# Reading a nanobody interface on a PemK/MazF toxin

The surface this nanobody covers lies on a bacterial PemK/MazF family toxin from a type II toxin-antitoxin system. It includes an exposed loop, neighbouring strands with both hydrophobic and basic side chains, and a short helical stretch. All structures and binding outcomes here come from computation, not measurement.

Target sequence: MSIYKQRDIVLVPFPFSDLSGRKVRPVLILSNDSYNQRSADVIVCGLTTNLKPTPYSIIIDVTDVEQVGTLRHRSKIKVDAIASLEQSILIKRIARLKASVFEQVLAMLYRLIEPSSN

Starting nanobody: QVQLQESGGGLVQAGGSLRLSCAASGGTSDIDFMGWFRQAPGKEREFVAASNLNNGGTYYADSVRGRFTISRDNAKNTVYLEMNSLKPEDTAVYYCAAGTVRYSPGGWYTLRGFWGQGTQVTVSS

The two are predicted to dock like this:
């Protein structure tokens, strides 16, 4: 049974071979709670501290998460960097994006996948 | 600092069973996973099994899947490795390992690992 919820920011991947110095990265859970409870996977998009403006991305501040102090730096949500990940490679939740900010992510995702007018 | 203490190693006949234990102390609320690696003479240390202490997930190397079981006792910060159907090729020093995810000042998260002293497991034919 999944403990991961939509809007959770979680660290991946679980280390199987090298325990020191390895970078782990945050991802934002996009898939809804019903999906997460029924699937071996979650659908996510990536986060980065590289704030260079890119299409289909959203800059978030350290106050855009529900509990202040859980996100340590301004971050860029790369809404177009979508992946399906096995829940077994998730390490832990570090933060949860505020619902109002997640609405912006959903709007961006819709823009990404909606049909082009040309 | 996290300290790991293994126990339960020894000599066993092929087909037999052993149970390894690893107790963690010192700063244990930050431990994200615990597990086991092994190193046979002349070989590189290899992954055996791990438990994710945040979600209860378990992971096994293909060579031990179905024969070894990792479990944990949350109240004691202890993980166990039940080793069944042991083979001579399981002979190795078994190291308890723990890891914590640390925030790095460069804006990333990195993994910090800790190792026990190791316990010898010898499987005779």
């Amino acid at each position: 049974m999944s403990i991961y919820k939509q809007r959770d920011i979680v660290l991946v991947p679980f280390p199987f071979s090298d325990l020191s110095g390895r970078k782990v990265r945050p991802v934002l859970i996009l898939s809804n709670d019903s999906y997460n409870q029924r699937s071996a996977d979650v659908i996510v998009c990536g986060l980065t501290t590289n704030l260079k403006p890119t299409p289909y991305s959203i800059i978030i501040d350290v106050t855009d998460v529900e509990q202040v102090g859980t996100l340590r730096h301004r971050s860029k949500i790369k809404v177009d960097a979508i992946a399906s990940l096995e829940q077994s490679i998730l390490i832990k939740r570090i933060a949860r994006l505020k619902a109002s900010v997640f609405e912006q992510v959903l709007a961006m995702l819709y823009r990404l996948i909606e049909p082009s007018s040309n | 600092q996290v300290q790991l203490q293994e126990s339960g190693g020894g000599l066993v006949q092929a087909g037999g069973s052993l149970r390894l234990s690893c107790a963690a102390s010192g700063g244990t609320s930050d431990i994200d996973f615990m597990g086991w690696f092994r190193q046979a003479p002349g070989k590189e240390r290899e992954f055996v099994a791990a438990s994710n202490l945040n979600n209860g997930g378990t992971y096994y190397a293909d060579s031990v899947r179905g024969r070894f079981t990792i479990s944990r006792d949350n109240a004691k910060n202890t993980v166990y490795l039940e080793m069944n159907s042991l083979k001579p090729e399981d002979t190795a020093v078994y190291y308890c390992a723990a890891g914590t995810v640390r925030y790095s000042p460069g804006g990333w998260y990195t993994l910090r690992g800790f190792w026990g002293q190791g316990t010898q497991v010898t499987v005779s034919s």

Numbering runs sequentially along each chain and follows no antibody scheme. Each round edits the baseline, the best design so far, and is compared with it.

## The CDR loops across the hydrophobic face

Round 1. Is the F33W/Y59W variant predicted to bind more tightly or more loosely than the baseline?

Result: Much more loosely. In the baseline, the binder's Phe33 in CDR1 rests against target Phe14, Pro15 and Leu19. Its Tyr59 in CDR2 meets target Phe14, Phe16 and Ser88 and hydrogen-bonds to the Ser88 backbone. The variant cannot be placed reliably on the toxin. Two bulky indoles may crowd the loop, though either edit alone could be responsible.

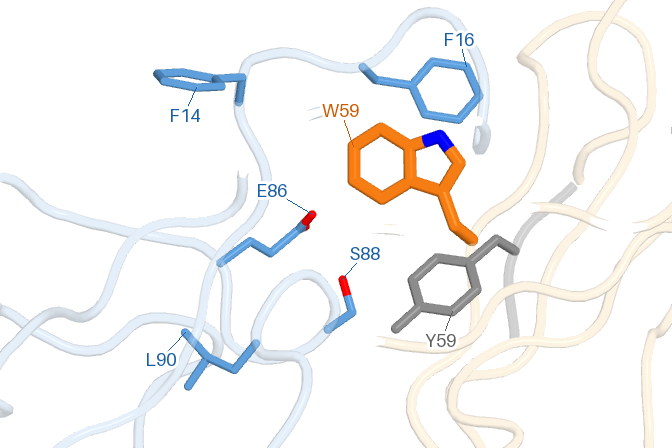
Y59W is shown near target Phe14, Phe16 and Ser88, with the old side chain gray, the new one orange and target residues blue. In every panel, a dashed line is a polar contact in that particular model; a bond that most other predictions lack is treated as absent in the text.

Round 2. Is Y109S a favourable change for binding?

Result: No, it is predicted to be strongly unfavourable. The binder's Tyr109 in CDR3 covers target Leu11 and Ile94, while its backbone pairs with that of target Val24. With serine, no dependable binding mode emerges. Serine could still make the backbone bond, so the likelier problem is losing the ring that covers those hydrophobic side chains.

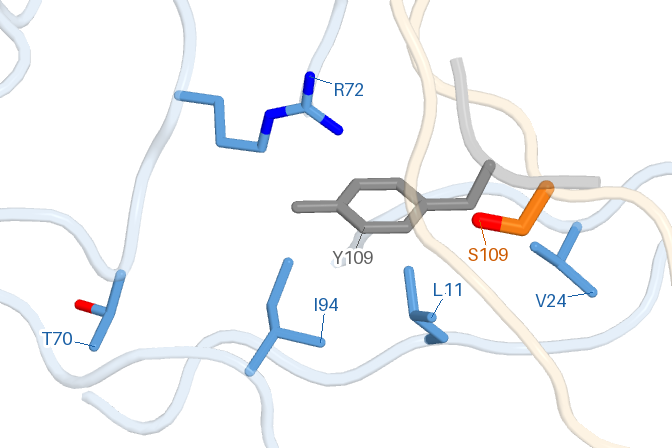
Y109S is shown with target Leu11, Val24 and Ile94.

Round 3. Say we build A98L/V101P into the binder. Gain, loss or no real change?

Result: A large predicted loss. In the baseline's CDR3, Ala98 only grazes target Leu19, and Val101 sits against target Leu11 and Ile91. The variant's position on the target is uncertain. Leucine may not fit, or proline may bend CDR3 out of shape, and the pairing leaves this open.

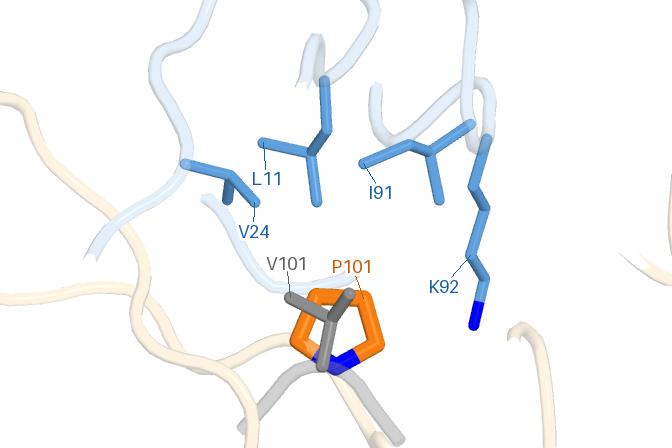
V101P is shown with target Leu11, Val24, Ile91 and Lys92.

Round 4. What is the call on D32M/L111V: keep, cut or indifferent?

Result: Cut; predicted binding worsens sharply. The binder's Asp32 in CDR1 forms a salt bridge with target Lys92. Its Leu111 in CDR3 nestles against target Pro15 and Leu19 and makes backbone hydrogen bonds with Gly21 and Arg22. The variant yields no trustworthy complex. Methionine lacks the charge and valine has less reach, so either could contribute.

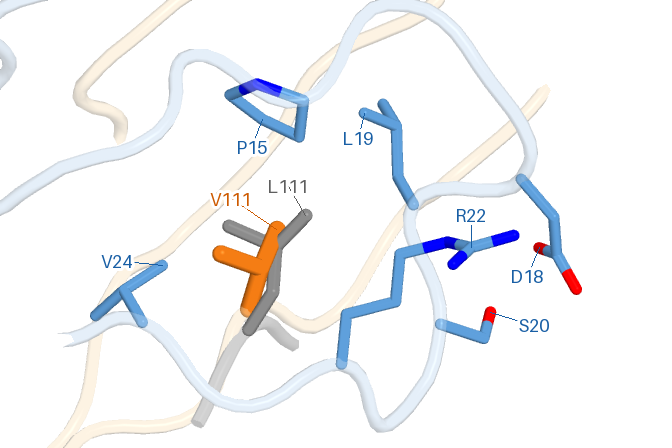
L111V is shown with target Pro15, Leu19 and Arg22.

Round 5. True or false: the G107S/Y109V variant and the baseline bind about equally?

Result: False; the variant is predicted to bind far worse. The binder's Gly107 lies at the fringe of target Thr49 and His73, and Tyr109 again loses its ring. No reliable placement is found. As with serine, a short side chain at 109 may fail to span target Leu11 and Ile94, although losing glycine's flexibility could also matter.

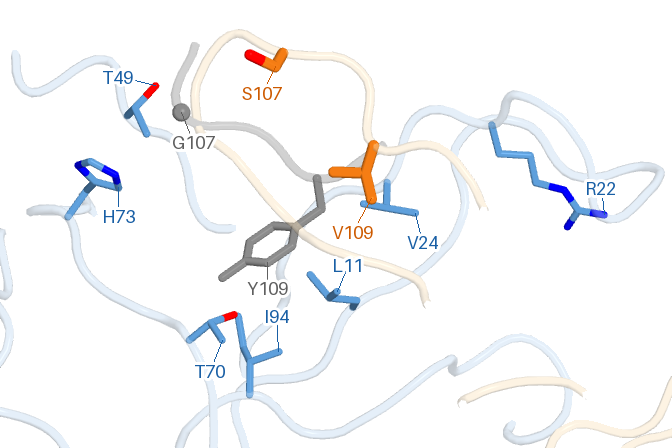
G107S/Y109V is shown with target Leu11, Val24, Thr49, His73 and Ile94.

## The rim at Arg72 and His73

Round 6. Is the Y103Q variant a tighter or a looser binder than the baseline?

Result: Tighter, by prediction, and Y103Q enters the baseline. The binder's Tyr103 in CDR3 leans on target Arg72 and His73 and hydrogen-bonds to His73, whereas glutamine only brushes them. Meanwhile, binder Tyr109 gains contact with target Val24 and Pro26, and binder Trp108 lets go of Pro26. A slimmer residue at the rim may let CDR3 settle better, so giving up a hydrogen bond need not be costly.

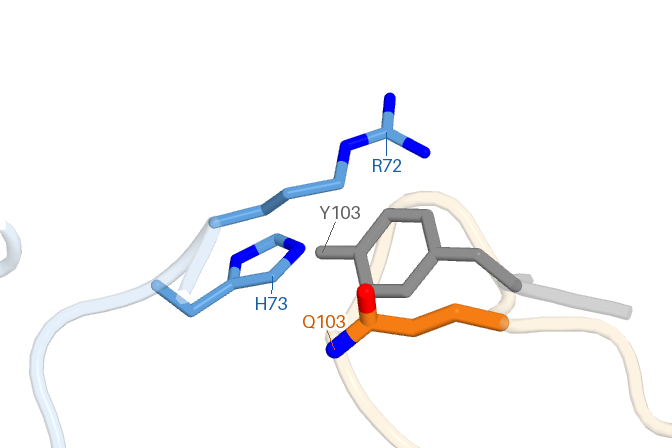
Y103Q is shown with target Arg72 and His73.

## CDR2 and CDR1 around Phe14

Round 7. Would you call Y59N favourable for binding?

Result: Neutral in the prediction, so the baseline keeps its tyrosine. Asparagine at binder position 59 retains contact with target Phe16 but gives up Phe14, Ser88 and the bond to the Ser88 backbone. The contacts do not explain why this costs so little, but tyrosine appears dispensable here.

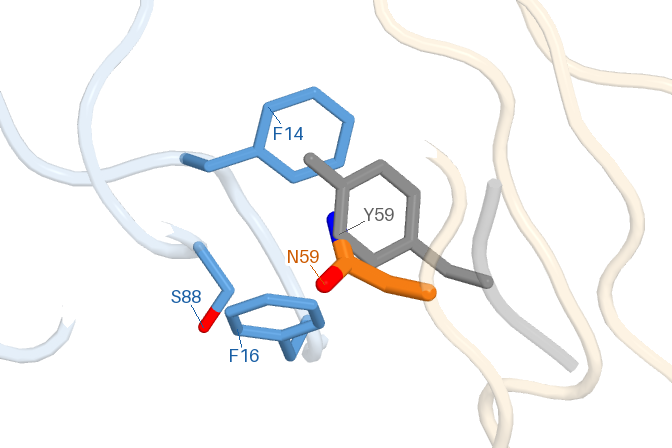
Y59N is shown with target Phe14, Phe16 and Ser88.

Round 8. Suppose the binder carries N52W/Y59R. Gain, loss or no real change?

Result: A heavy loss of predicted binding. The binder's Asn52 in CDR2 touches target Phe14 and hydrogen-bonds to the backbone of Leu90 and Ile91. The variant finds no convincing seat on the toxin. Tryptophan probably cannot reproduce that compact polar fit, but arginine at 59 also brings length and charge beside target Phe14 and Phe16.

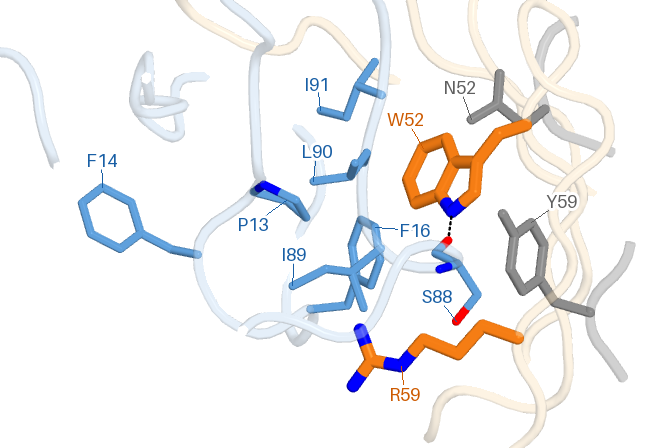
N52W/Y59R is shown with target Phe14, Phe16, Ser88, Leu90 and Ile91.

Round 9. Keep, cut or indifferent: where does N52L fall?

Result: Cut; binding is predicted to be far weaker. Leucine still touches target Phe14, but the bonds to the Leu90 and Ile91 backbone vanish. Binder Asn54 also loses its bond to Ile91, and a new contact between binder Phe37 and target Phe16 does not compensate. Since leucine is close to asparagine in size, this single edit suggests that the polar amide is what counts.

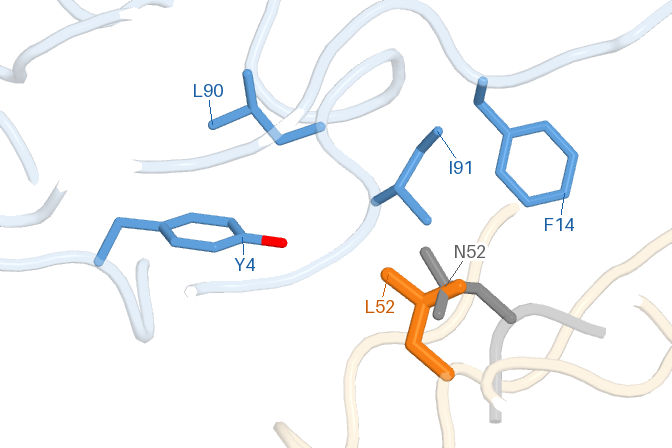
N52L is shown with target Tyr4, Phe14, Leu90 and Ile91.

Round 10. Claim: the F33P variant binds about as well as the baseline. True or false?

Result: False; its predicted binding is much worse. The edit removes the binder's ring from target Phe14, Pro15 and Leu19, and the complex can no longer be modelled with confidence. Proline also restricts the backbone and removes its amide hydrogen, which may distort CDR1.

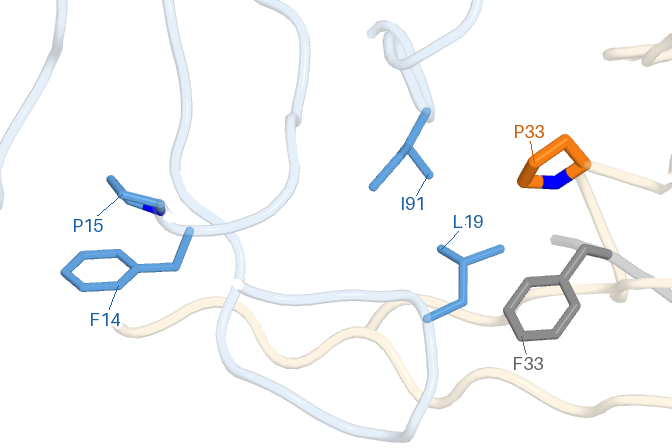
F33P is shown with target Phe14, Pro15, Leu19 and Ile91.

Round 11. Does F33L make the nanobody a tighter or a looser binder?

Result: Looser, in the prediction. Leucine only skims target Leu19 and loses Phe14 and Pro15. Binder Asn52 also parts from target Phe14 and binder Trp115 from Leu19, while binder Val101 picks up target Lys92. Hydrophobic character alone seems insufficient at 33, where shape may decide whether Phe14 is engaged.

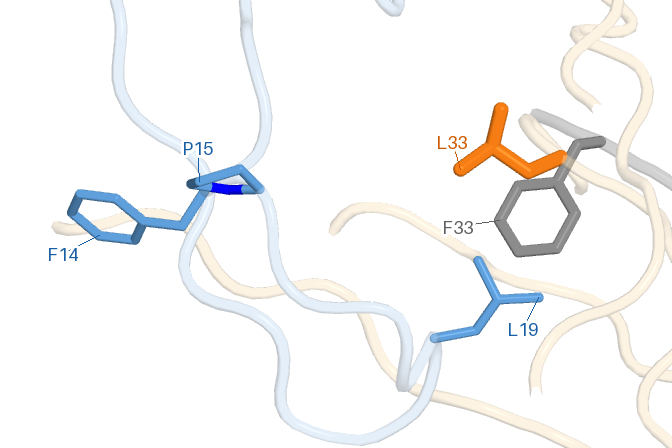
F33L is shown with target Phe14, Pro15 and Leu19.

## The edges of the site and the central loop

Round 12. Is N55I/Q103H a favourable change?

Result: No, it is predicted to be unfavourable. The binder's Asn55 in CDR2 touches target Ile3 and hydrogen-bonds to Tyr4; isoleucine touches both but cannot make the bond. Histidine at 103 restores close contact with target Arg72 and His73, including a hydrogen bond to His73. That echoes the earlier tyrosine and may be similarly unhelpful, but the two edits cannot be judged separately.

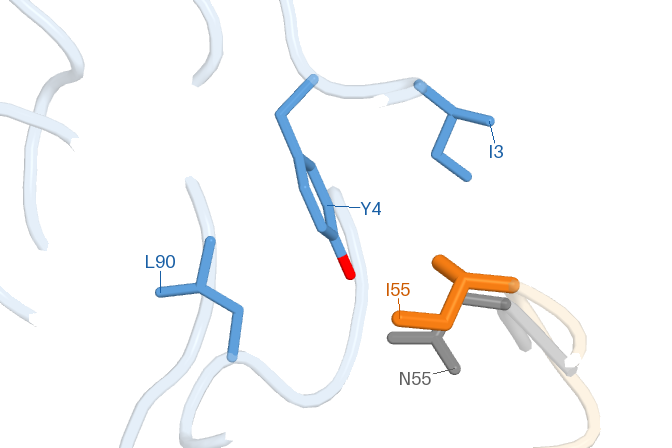
N55I is shown with target Ile3, Tyr4 and Leu90.

Round 13. Say we introduce G57F. Gain, loss or no real change?

Result: A predicted gain, and G57F joins Y103Q in the baseline. The binder's Gly57 in CDR2 makes no lasting contact, while phenylalanine lies against target Gln87 and Ser88 in the short helix. Binder Asn55 also gains a hydrogen bond to the target's Leu90 backbone. The ring probably covers unused surface and steadies CDR2, since even polar residues offer carbon atoms to pack against.

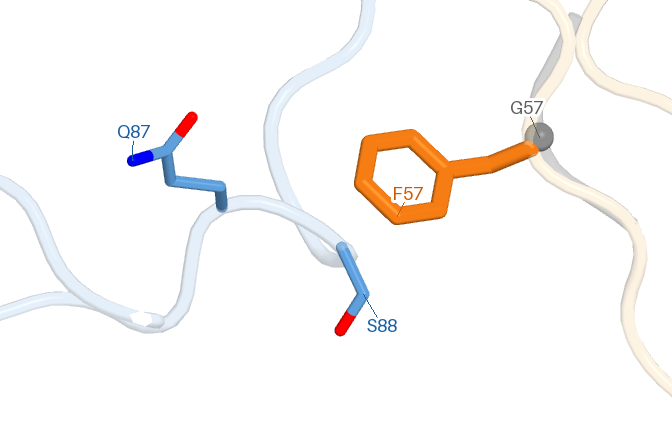
G57F is shown with target Gln87 and Ser88.

Round 14. What is the verdict on F33V/Y59H: keep, cut or indifferent?

Result: Keep; predicted binding improves, and both edits enter the baseline. Binder Val33 loses target Pro15 but holds Leu19 and, unlike leucine, Phe14. Binder His59 preserves tyrosine's contacts with target Phe14, Phe16 and Ser88, including the backbone bond. Elsewhere, binder Thr110 gains target Arg22, while binder Val101 leaves Ile91 and Trp115 leaves Leu19. Smaller side chains may fit around Phe14 more comfortably, but neither edit can be credited alone.

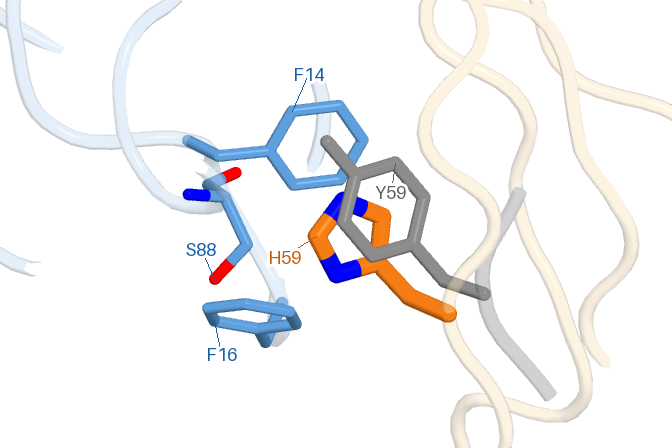
Y59H is shown with target Phe14, Phe16 and Ser88.

Round 15. True or false: the T110S variant and the baseline bind about equally?

Result: True, as predicted they are about equal, and threonine stays. The binder's Thr110 in CDR3 rests on target Arg22 and Lys23, whereas serine makes only light contact along Gly21 to Val24. Threonine's extra methyl group apparently adds little against these flexible, charged side chains.

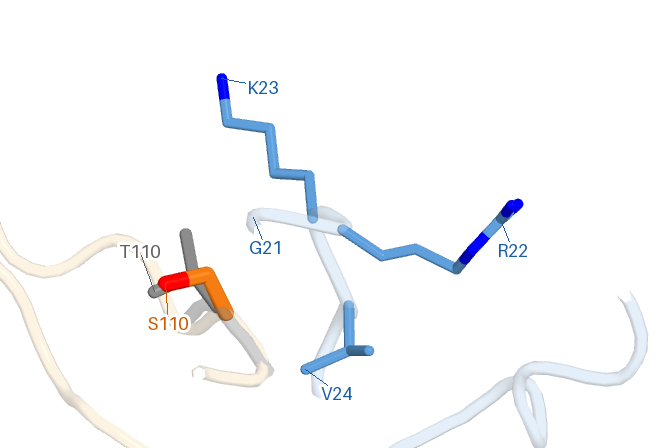
T110S is shown with target Gly21, Arg22, Lys23 and Val24.

Round 16. Is the N55P variant tighter or looser than the baseline?

Result: Far looser, by prediction. The binder's Asn55 now touches target Ile3 and hydrogen-bonds to both Tyr4 and the Leu90 backbone. With proline, no reliable complex is obtained. Like isoleucine, proline lacks a polar side chain, and it may also strain the CDR2 turn.

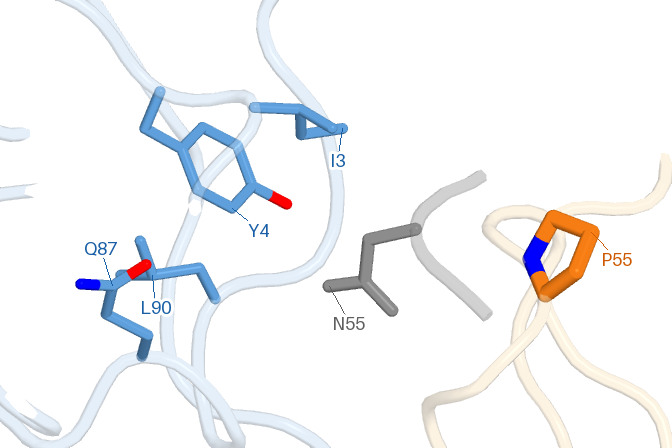
N55P, laid onto the baseline's pose, is shown with target Ile3, Tyr4, Gln87 and Leu90.

## The whole interface

The best design carries F33V/G57F/Y59H/Y103Q. It is predicted to bind far better than the starting nanobody, with moderate confidence in the modelled interface.

Final nanobody: QVQLQESGGGLVQAGGSLRLSCAASGGTSDIDVMGWFRQAPGKEREFVAASNLNNGFTHYADSVRGRFTISRDNAKNTVYLEMNSLKPEDTAVYYCAAGTVRQSPGGWYTLRGFWGQGTQVTVSS

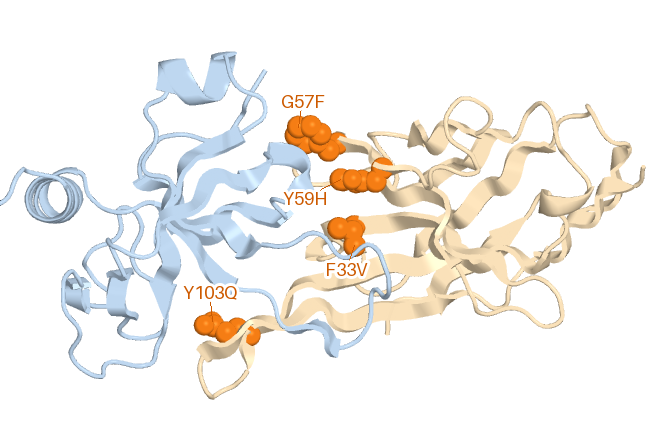
The final complex shows the target in pale blue and the binder in pale orange, with side chains that differ from the start as orange spheres.

The predictions favour two anchors. One is a large side chain at binder position 109, here tyrosine, spread over target Leu11, Val24, Pro26 and Ile94. The other is a compact polar grip from CDR2, with Asn52 bonding to the target's Leu90 and Ile91 backbone and Asn55 to Tyr4 and Leu90. Binder Asp32 opposite target Lys92, and Leu111 against target Pro15 and Leu19, also look worth preserving, though they change only as a pair.

Around target Phe14, fit seems to matter more than bulk: binder Val33 with His59 is favoured, as is Phe33 over leucine. An aromatic ring at 57 suits the target's Gln87 and Ser88, and glutamine at 103 suits the Arg72 rim better than tyrosine does. Asparagine at 59 and serine at 110 are tolerated.

The predictions argue against proline at 33 or 55, small side chains at 109 and hydrophobic replacements for Asn52. They also disfavour pairs of large residues crowded around the target's Phe14.